# Side-chain replacements in a minibinder against ribosomal protein bS20

The starting design was an 82-residue helical minibinder, modelled with its second and third helices lying against small ribosomal subunit protein bS20 from unclassified Candidatus Omnitrophota. All structures and outcomes described here were computed predictions, and none was measured experimentally.

Target sequence: MPIKHAALKQIRKDRKRQERNQAVRSELKTLTKGLRALLSAQKLEEAKMLLQQLAKQYDHAVSKGIIHRNTASRHKSRLMRRLHQAATRSP

Starting binder sequence: GKEKAERILEKSEKLLEKYAEKEKGSDLSWSISDAQDFIEKYKAGELDPEEALRQLIEDMAFMVLIFGPSPVYDEFVKILNQ

Folding the sequences together gives this model.
């Protein structure tokens, strides 16, 4: 079974979702950019607070059906890992 | 099959290396780095090629959902269509 069909279907659905979900996309993008800047500046407490806000926005997007729960969970886990990595690099 | 997934992953590795440099410091940098980690896990034998490809496709679709269209995604779709 070609995985290619599932990918193409997802691409077409993403275009349609972008039109409806612009505000949610913009908020997630803004918070992610802010988190990256705070981690680069080693402002770990501020990054932790922003990550909590970002996680709530992922949960909100899941409740609205914008992203799948498993996708949100995986990306939240990756963000936490990046926070822990930044904290351990500060010896 | 597995052979097709392996070829797609090999081409995707080269694509991601190209865009890791081009997108350094950009909004896409974390997405590209995360995608590269799946390829490294496949090369280490931690994921089979079909599972690694499935996860790579999900990550690239998520990147477009959050950050919108990008050249790295457009080129990835071309690889999938080969």

The site combined hydrophobic patches with many basic side chains. On binder helix 2, Trp30 lay against target Thr32, Leu35, Arg36, Leu39, Leu79 and Arg82. On helix 3, Phe62 met target Tyr58, Ile67, Thr71 and His75, while binder Leu65, Ile66 and Phe67 together covered target Ile67, Leu28 and Lys29. The binder's acidic Asp27, Asp34, Glu58 and Asp59 formed salt bridges with target arginines.

Each trial was built on, and compared with, the best design so far, called the reference. The starting design was the first reference.

## Trial 1: W30Y

As far as binding the target went, W30Y was predicted to be detrimental. Binder Trp30 had spread its indole across the patch around target Leu35, Leu39 and Leu79, with a backbone hydrogen bond to Arg82. The variant could not be placed reliably on the target, possibly because the smaller tyrosine ring covered too little of that surface. Tryptophan was retained.

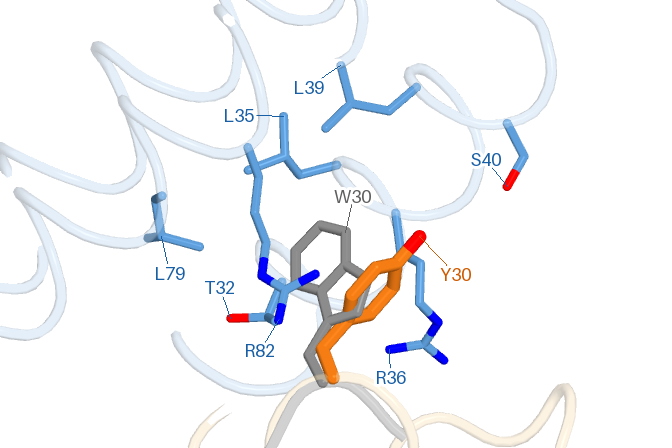
W30Y laid onto the reference pose, with the old side chain in gray, the new one in orange and target residues, including Leu35, Leu39 and Leu79, in blue. Throughout, dashed lines are the polar contacts of just the one model drawn; a bond that most other predictions lack is treated as absent in the text.

## Trial 2: W30Q/S33Q

On this prediction, W30Q/S33Q would make binding weaker. Binder Ser33 had only grazed target Arg82, whereas Trp30 had made extensive contact, and the variant had no dependable pose. Exchanging the indole for a flexible, polar glutamine was the likelier cause, in line with trial 1, although the replacements were not separated. Neither was kept.

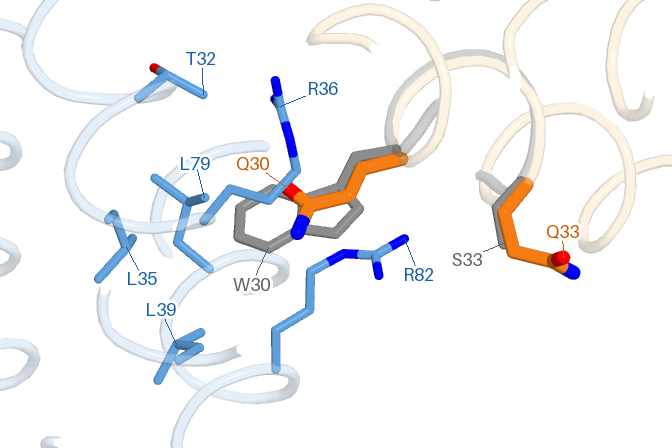
W30Q/S33Q laid onto the reference pose beside target Leu35, Leu39, Leu79 and Arg82.

## Trial 3: E50Y/G68N

Predicted binding after E50Y/G68N was tentatively reduced. Binder Glu50 in helix 3 had made no consistent target contact, and loop residue Gly68 had only brushed target Arg25. The variant's placement was uncertain, and the contacts did not explain the loss. Glycine may have allowed a turn that suited asparagine less well. The reference stood.

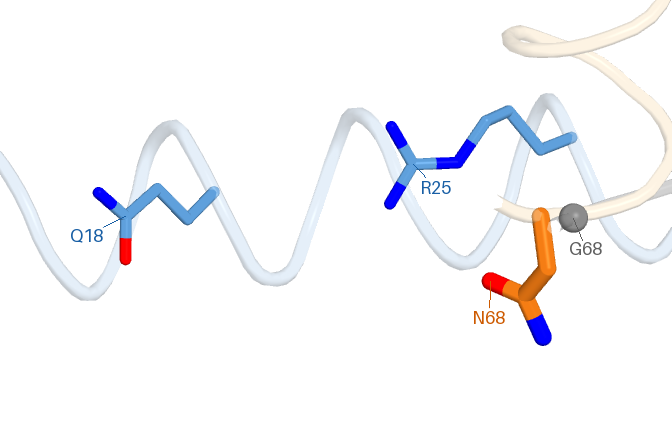
G68N shown with target Gln18 and Arg25.

## Trial 4: D37E/L65F

For binding the target, D37E/L65F was computed to be beneficial. In binder helix 2, Asp37 had lacked a steady partner, but the longer Glu37 formed a salt bridge with target Arg81. In helix 3, Leu65 had rested on target Ile67, and the broader Phe65 extended this contact to target Arg25 and Ile66.

Elsewhere, binder Asp27 gained packing and a salt bridge with target Lys33, and binder Trp30 lost its backbone hydrogen bond. Either replacement could have supplied the gain, and both entered the new reference.

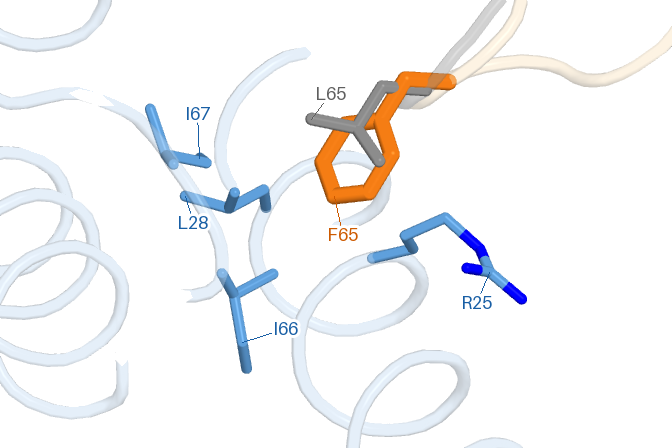
L65F shown with target Arg25, Leu28, Ile66 and Ile67.

## Trial 5: E58N

By this prediction, E58N would strengthen binding. Binder Glu58 in helix 3 had formed a salt bridge with target Arg74, which the shorter, neutral Asn58 scarcely reached. The contacts alone therefore did not account for the gain. Since binder Asp59 already paired with that arginine, an adjacent carboxylate may have cost more in desolvation or repulsion than it returned. Asn58 was carried forward.

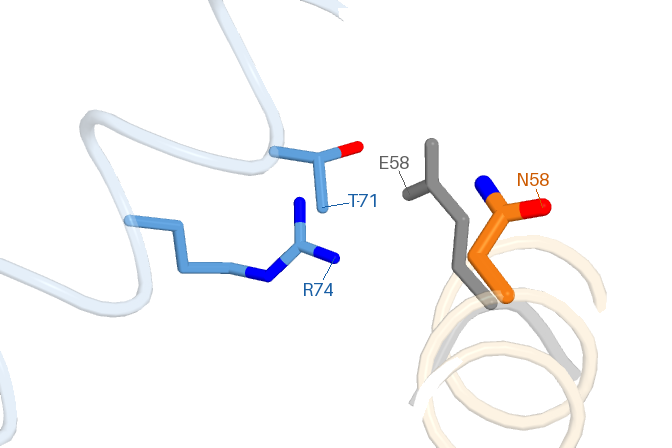
E58N shown with target Thr71 and Arg74.

## Trial 6: N58H/I66D

After N58H/I66D, binding was tentatively predicted to be much reduced. Binder Asn58 had been marginal at the interface, but Ile66 in helix 3 had sat against target Leu28 and Lys29. No reliable pose emerged. A carboxylate beside a leucine would be costly to bury, although the histidine could also have contributed. The pair was discarded.

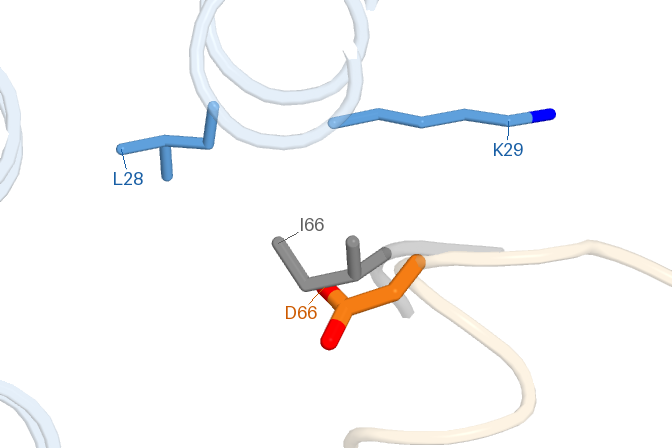
I66D laid onto the reference pose beside target Leu28 and Lys29.

## Trial 7: D34E/D59T

In terms of predicted binding, D34E/D59T was strongly detrimental. Binder Asp34 had lain against target Arg78 and paired with Arg82, while binder Asp59 had bridged target Arg74 and Arg78. The variant could not be positioned with confidence. Glutamate lengthened one acidic side chain and threonine removed the charge of the other, so either could have disrupted this network. Both aspartates stayed.

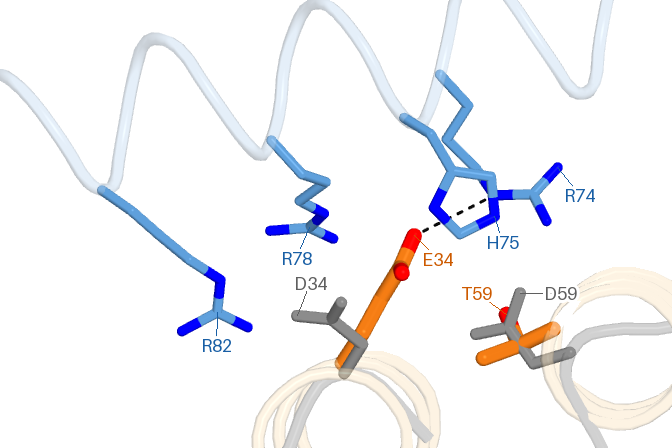
D34E/D59T shown with target Arg74, His75, Arg78 and Arg82.

## Trial 8: E17D/F65L

As modelled, E17D/F65L would make binding far weaker. Binder position 17, in helix 1, had no lasting target contact with either side chain. Leu65 only skimmed target Arg25, Ile66 and Ile67, against which Phe65 had fitted closely. This pointed to the lost ring, though the trial did not isolate it. The reference was kept.

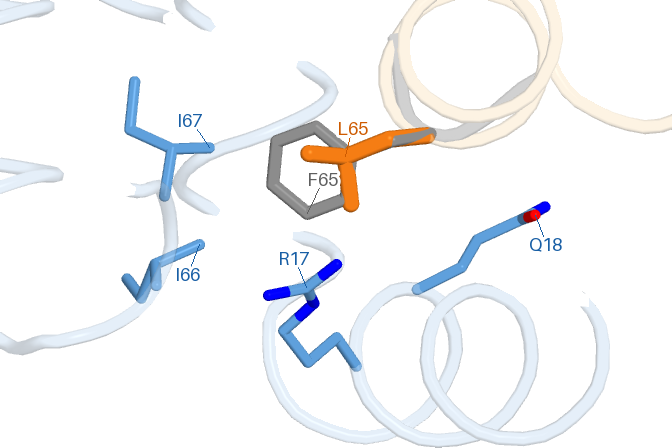
F65L, with the old binder laid onto the new pose, shown with target Arg17, Gln18, Ile66 and Ile67.

## Trial 9: E37Y/I66W

Computed binding after E37Y/I66W was, tentatively, greatly reduced. Tyrosine removed the charge through which binder Glu37 had paired with target Arg81. Tryptophan added considerable bulk where binder Ile66 had met target Leu28 and Lys29. Without a trustworthy pose, charge loss and crowding both remained plausible explanations. Neither replacement was adopted.

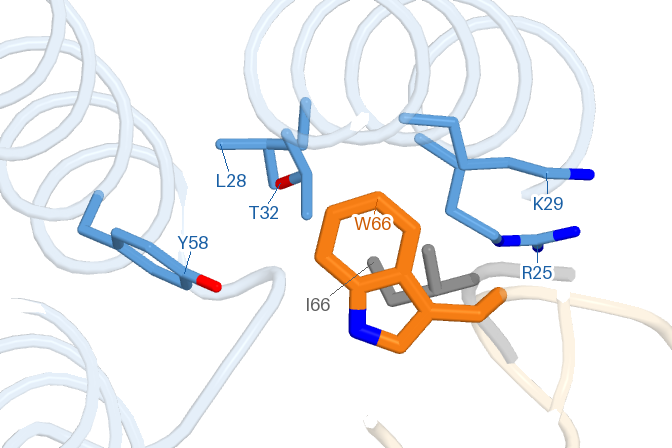
I66W shown with target Arg25, Leu28, Lys29, Thr32 and Tyr58.

## Trial 10: F65L

As far as binding went, F65L alone was predicted to be highly detrimental. Binder Leu65 kept contact with target Ile66 but lost the packing that Phe65 had made with target Arg25 and Ile67. A flat aromatic ring apparently spanned this patch better than a branched aliphatic chain. The result sufficed to explain trial 8 and supported a role for Phe65 in trial 4. Phenylalanine remained.

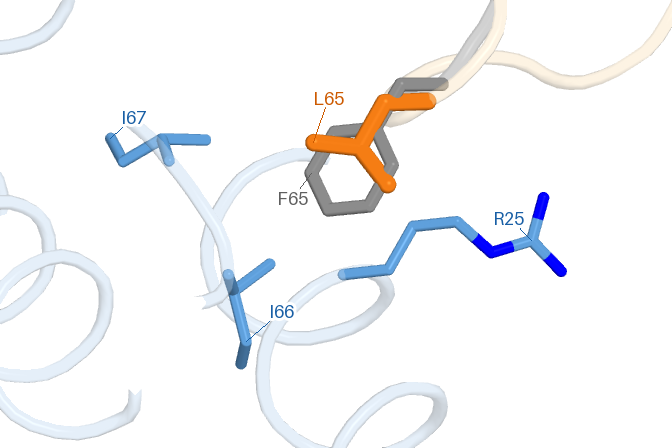
F65L shown with target Arg25, Ile66 and Ile67.

## Trial 11: D27P/I66L

On this prediction, D27P/I66L would weaken binding substantially. Binder loop residue Asp27 had formed salt bridges with target Lys33 and Arg36, and proline both removed that charge and restricted the backbone. Leucine preserved the hydrophobicity of binder Ile66 but moved its branch point. The variant had no well-defined placement, the two effects could not be distinguished, and it was dropped.

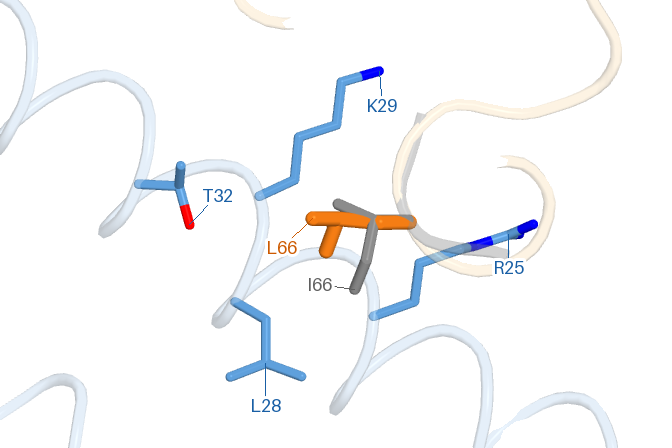
I66L shown with target Arg25, Leu28, Lys29 and Thr32.

## Trial 12: F67Y

Predicted binding after F67Y was tentatively about unchanged. At binder position 67 in helix 3, either ring rested on target Lys29, and the added hydroxyl found no new partner. Binder Asp27 lost its packing and salt bridge with target Lys33 at no evident net cost, suggesting that this contact was secondary. The reference kept Phe67.

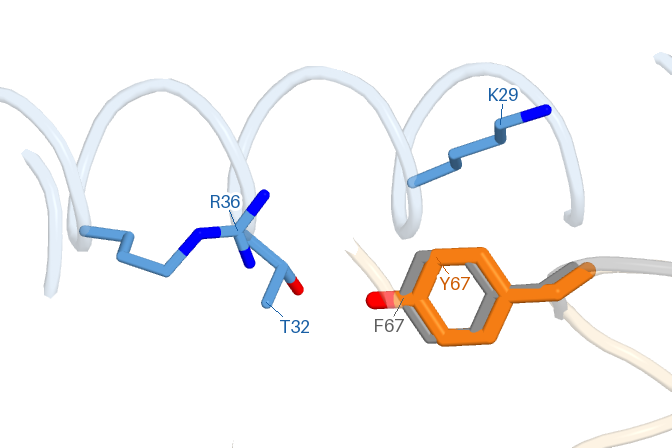
F67Y, with the old binder laid onto the new pose, shown with target Lys29, Thr32 and Arg36.

## Trial 13: D27N

For binding the target, D27N was modelled as detrimental. Binder Asn27 still lay against target Lys33 and made a hydrogen bond to Arg36, but the salt bridges with those residues were gone. Because asparagine is nearly the same size as aspartate, the comparison suggested that the negative charge itself mattered in this loop. Asp27 was retained.

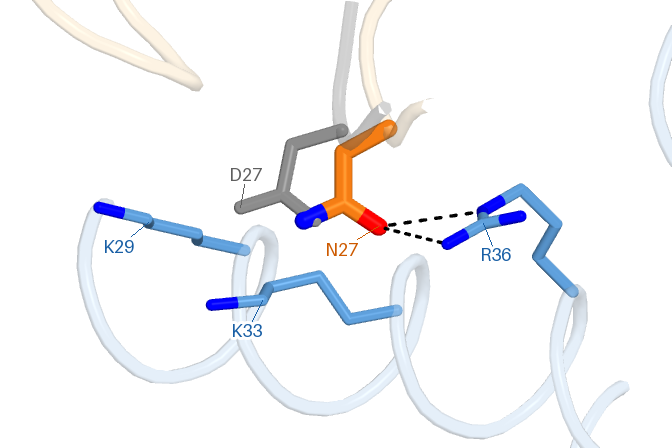
D27N shown with target Lys29, Lys33 and Arg36.

## Trial 14: S26G/F38P

According to the prediction, S26G/F38P would make binding far stronger. Binder Ser26 had made only glancing contact with target Arg36, whereas Gly26 formed a backbone hydrogen bond to it. In helix 2, Pro38 gave up most of the contact that Phe38 had made with target Arg78. Binder Asp34 gained a backbone hydrogen bond to that arginine, and binder Asn58 a hydrogen bond to target Thr71.

Glycine may have let the loop approach the target, and removing the phenyl ring may have let the helices settle differently, despite proline's tendency to disturb a helix. Neither replacement was tested alone, and both passed into the new reference.

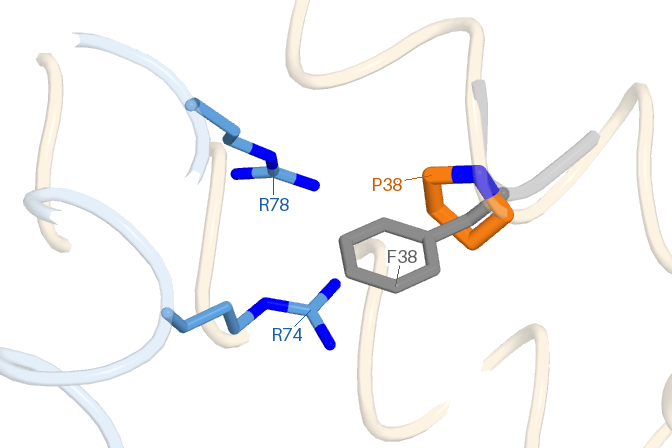
F38P, with the old binder laid onto the new pose, shown with target Arg74 and Arg78.

## Trial 15: L80Q

After L80Q, computed binding was tentatively much the same. Binder position 80, in helix 4, did not steadily engage the target as either leucine or glutamine. A hydrogen bond appeared between binder Ser33 and target Arg82 but brought no clear advantage. The replacement was not carried forward.

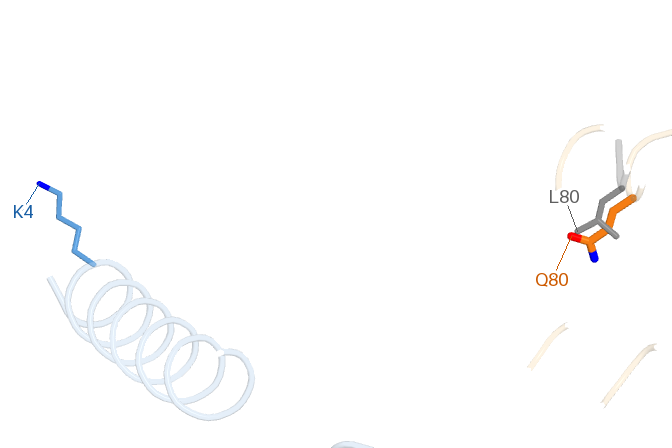
L80Q shown with target Lys4.

## Trial 16: A61L/I66R

With respect to binding, A61L/I66R was predicted to be severely detrimental. Binder Ala61 had made no regular target contact, and the variant's pose was unresolved. Arginine at binder position 66 would bring a positive charge toward target Leu28 and Lys29, a poor match for both, while Leu61 might have crowded the binder's own fold. The reference stood.

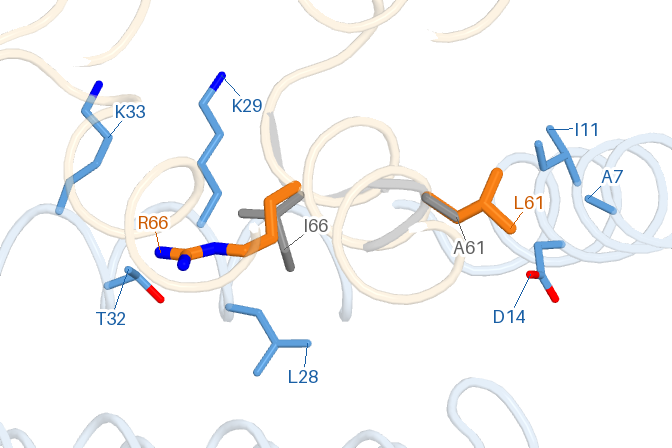
A61L/I66R laid onto the reference pose, with target residues including Ile11, Leu28, Lys29 and Thr32.

## Trial 17: P38D/N58Y

On this prediction, P38D/N58Y would make binding weaker. Binder Asp38 formed a salt bridge with target Arg78, which Pro38 had hardly contacted. However, binder Tyr58 lost the hydrogen bond that Asn58 had made to target Thr71 and only grazed Arg74. Losing that bond, or the backbone shape set by proline, may have outweighed the new ion pair. Neither replacement was kept.

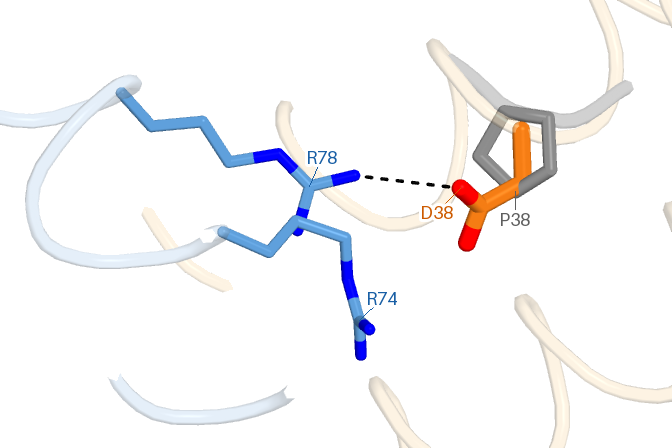
P38D shown with target Arg74 and Arg78.

## Trial 18: L53P

Modelled binding after L53P was tentatively about unchanged. Binder position 53, in helix 3, made no persistent target contact before or after. Proline commonly destabilizes helices, so this outcome did not establish that the fold would be equally stable. Leu53 remained.

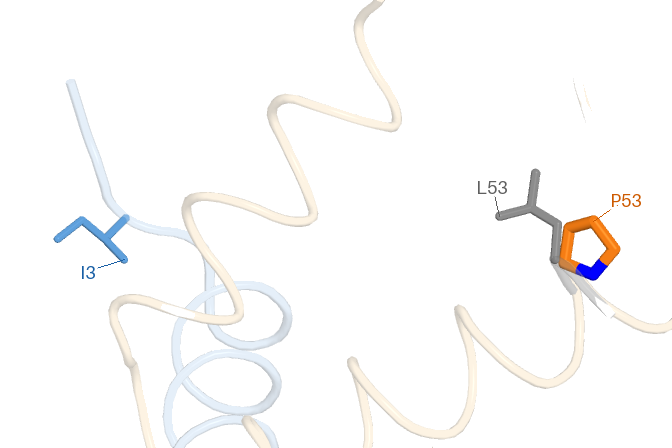
L53P shown with target Ile3.

## Trial 19: L80Y

As far as binding the target went, L80Y was predicted to be neutral. Like leucine and glutamine, tyrosine at binder position 80 found no steady partner on the target, consistent with a position outside the interface. The reference was left as it was.

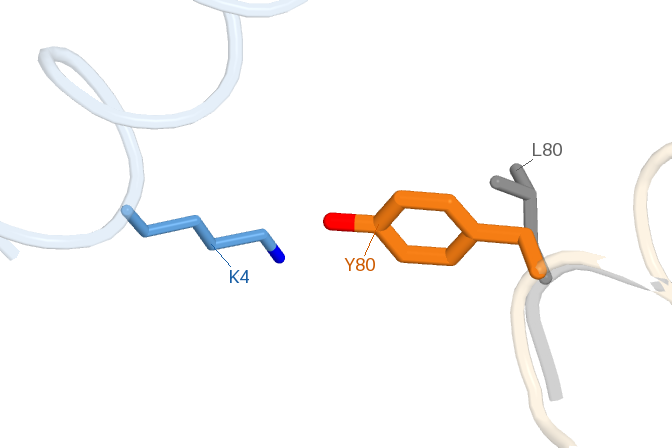
L80Y shown with target Lys4.

## The final design

The best design overall came from trial 14. It carried S26G/D37E/F38P/E58N/L65F and was predicted to bind far better than the starting design.

Final binder sequence: GKEKAERILEKSEKLLEKYAEKEKGGDLSWSISDAQEPIEKYKAGELDPEEALRQLINDMAFMVFIFGPSPVYDEFVKILNQ

Its interface was modelled with confidence. Binder Gly25 joined Gly26 in backbone hydrogen bonding to target Arg36, binder Glu37 paired with target Arg78 as well as Arg81, and binder Gln55 lay against target Arg74. The backbone hydrogen bond between binder Trp30 and target Arg82 was also present.

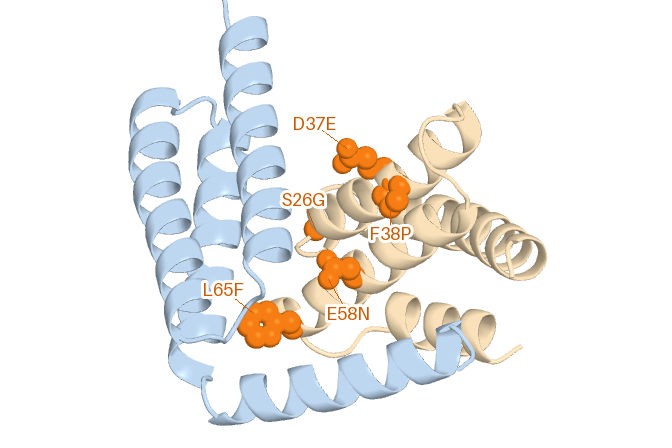
The whole final complex, with the target in pale blue, the binder in pale orange and the side chains that differ from the start as orange spheres.

## What this target wants from a binder

The predictions favored large aromatic side chains on the hydrophobic patches: binder Trp30 over target Leu35, Leu39 and Leu79, and binder Phe65 across target Arg25, Ile66 and Ile67. Binder Phe62 also made broad contact but was never varied, and position 67 accepted phenylalanine or tyrosine. Isoleucine was the safest choice at binder position 66, where every alternative fared much worse, though always alongside a second replacement.

Around these patches, the predictions favored acids at binder positions 27, 34, 37 and 59, facing the target's basic side chains, with the most direct evidence for Asp27. More salt bridges were not always better, since neutral asparagine outperformed glutamate at binder position 58. Binder Gly26 and Pro38 were favored as a pair.

On the same predictions, the changes to avoid were smaller side chains at binder positions 30 and 65, loss of charge at 27 and, less certainly, charge or bulk at 66 or disturbance of Asp34 and Asp59. Replacements away from the interface, at binder positions 53 and 80, offered no predicted gain.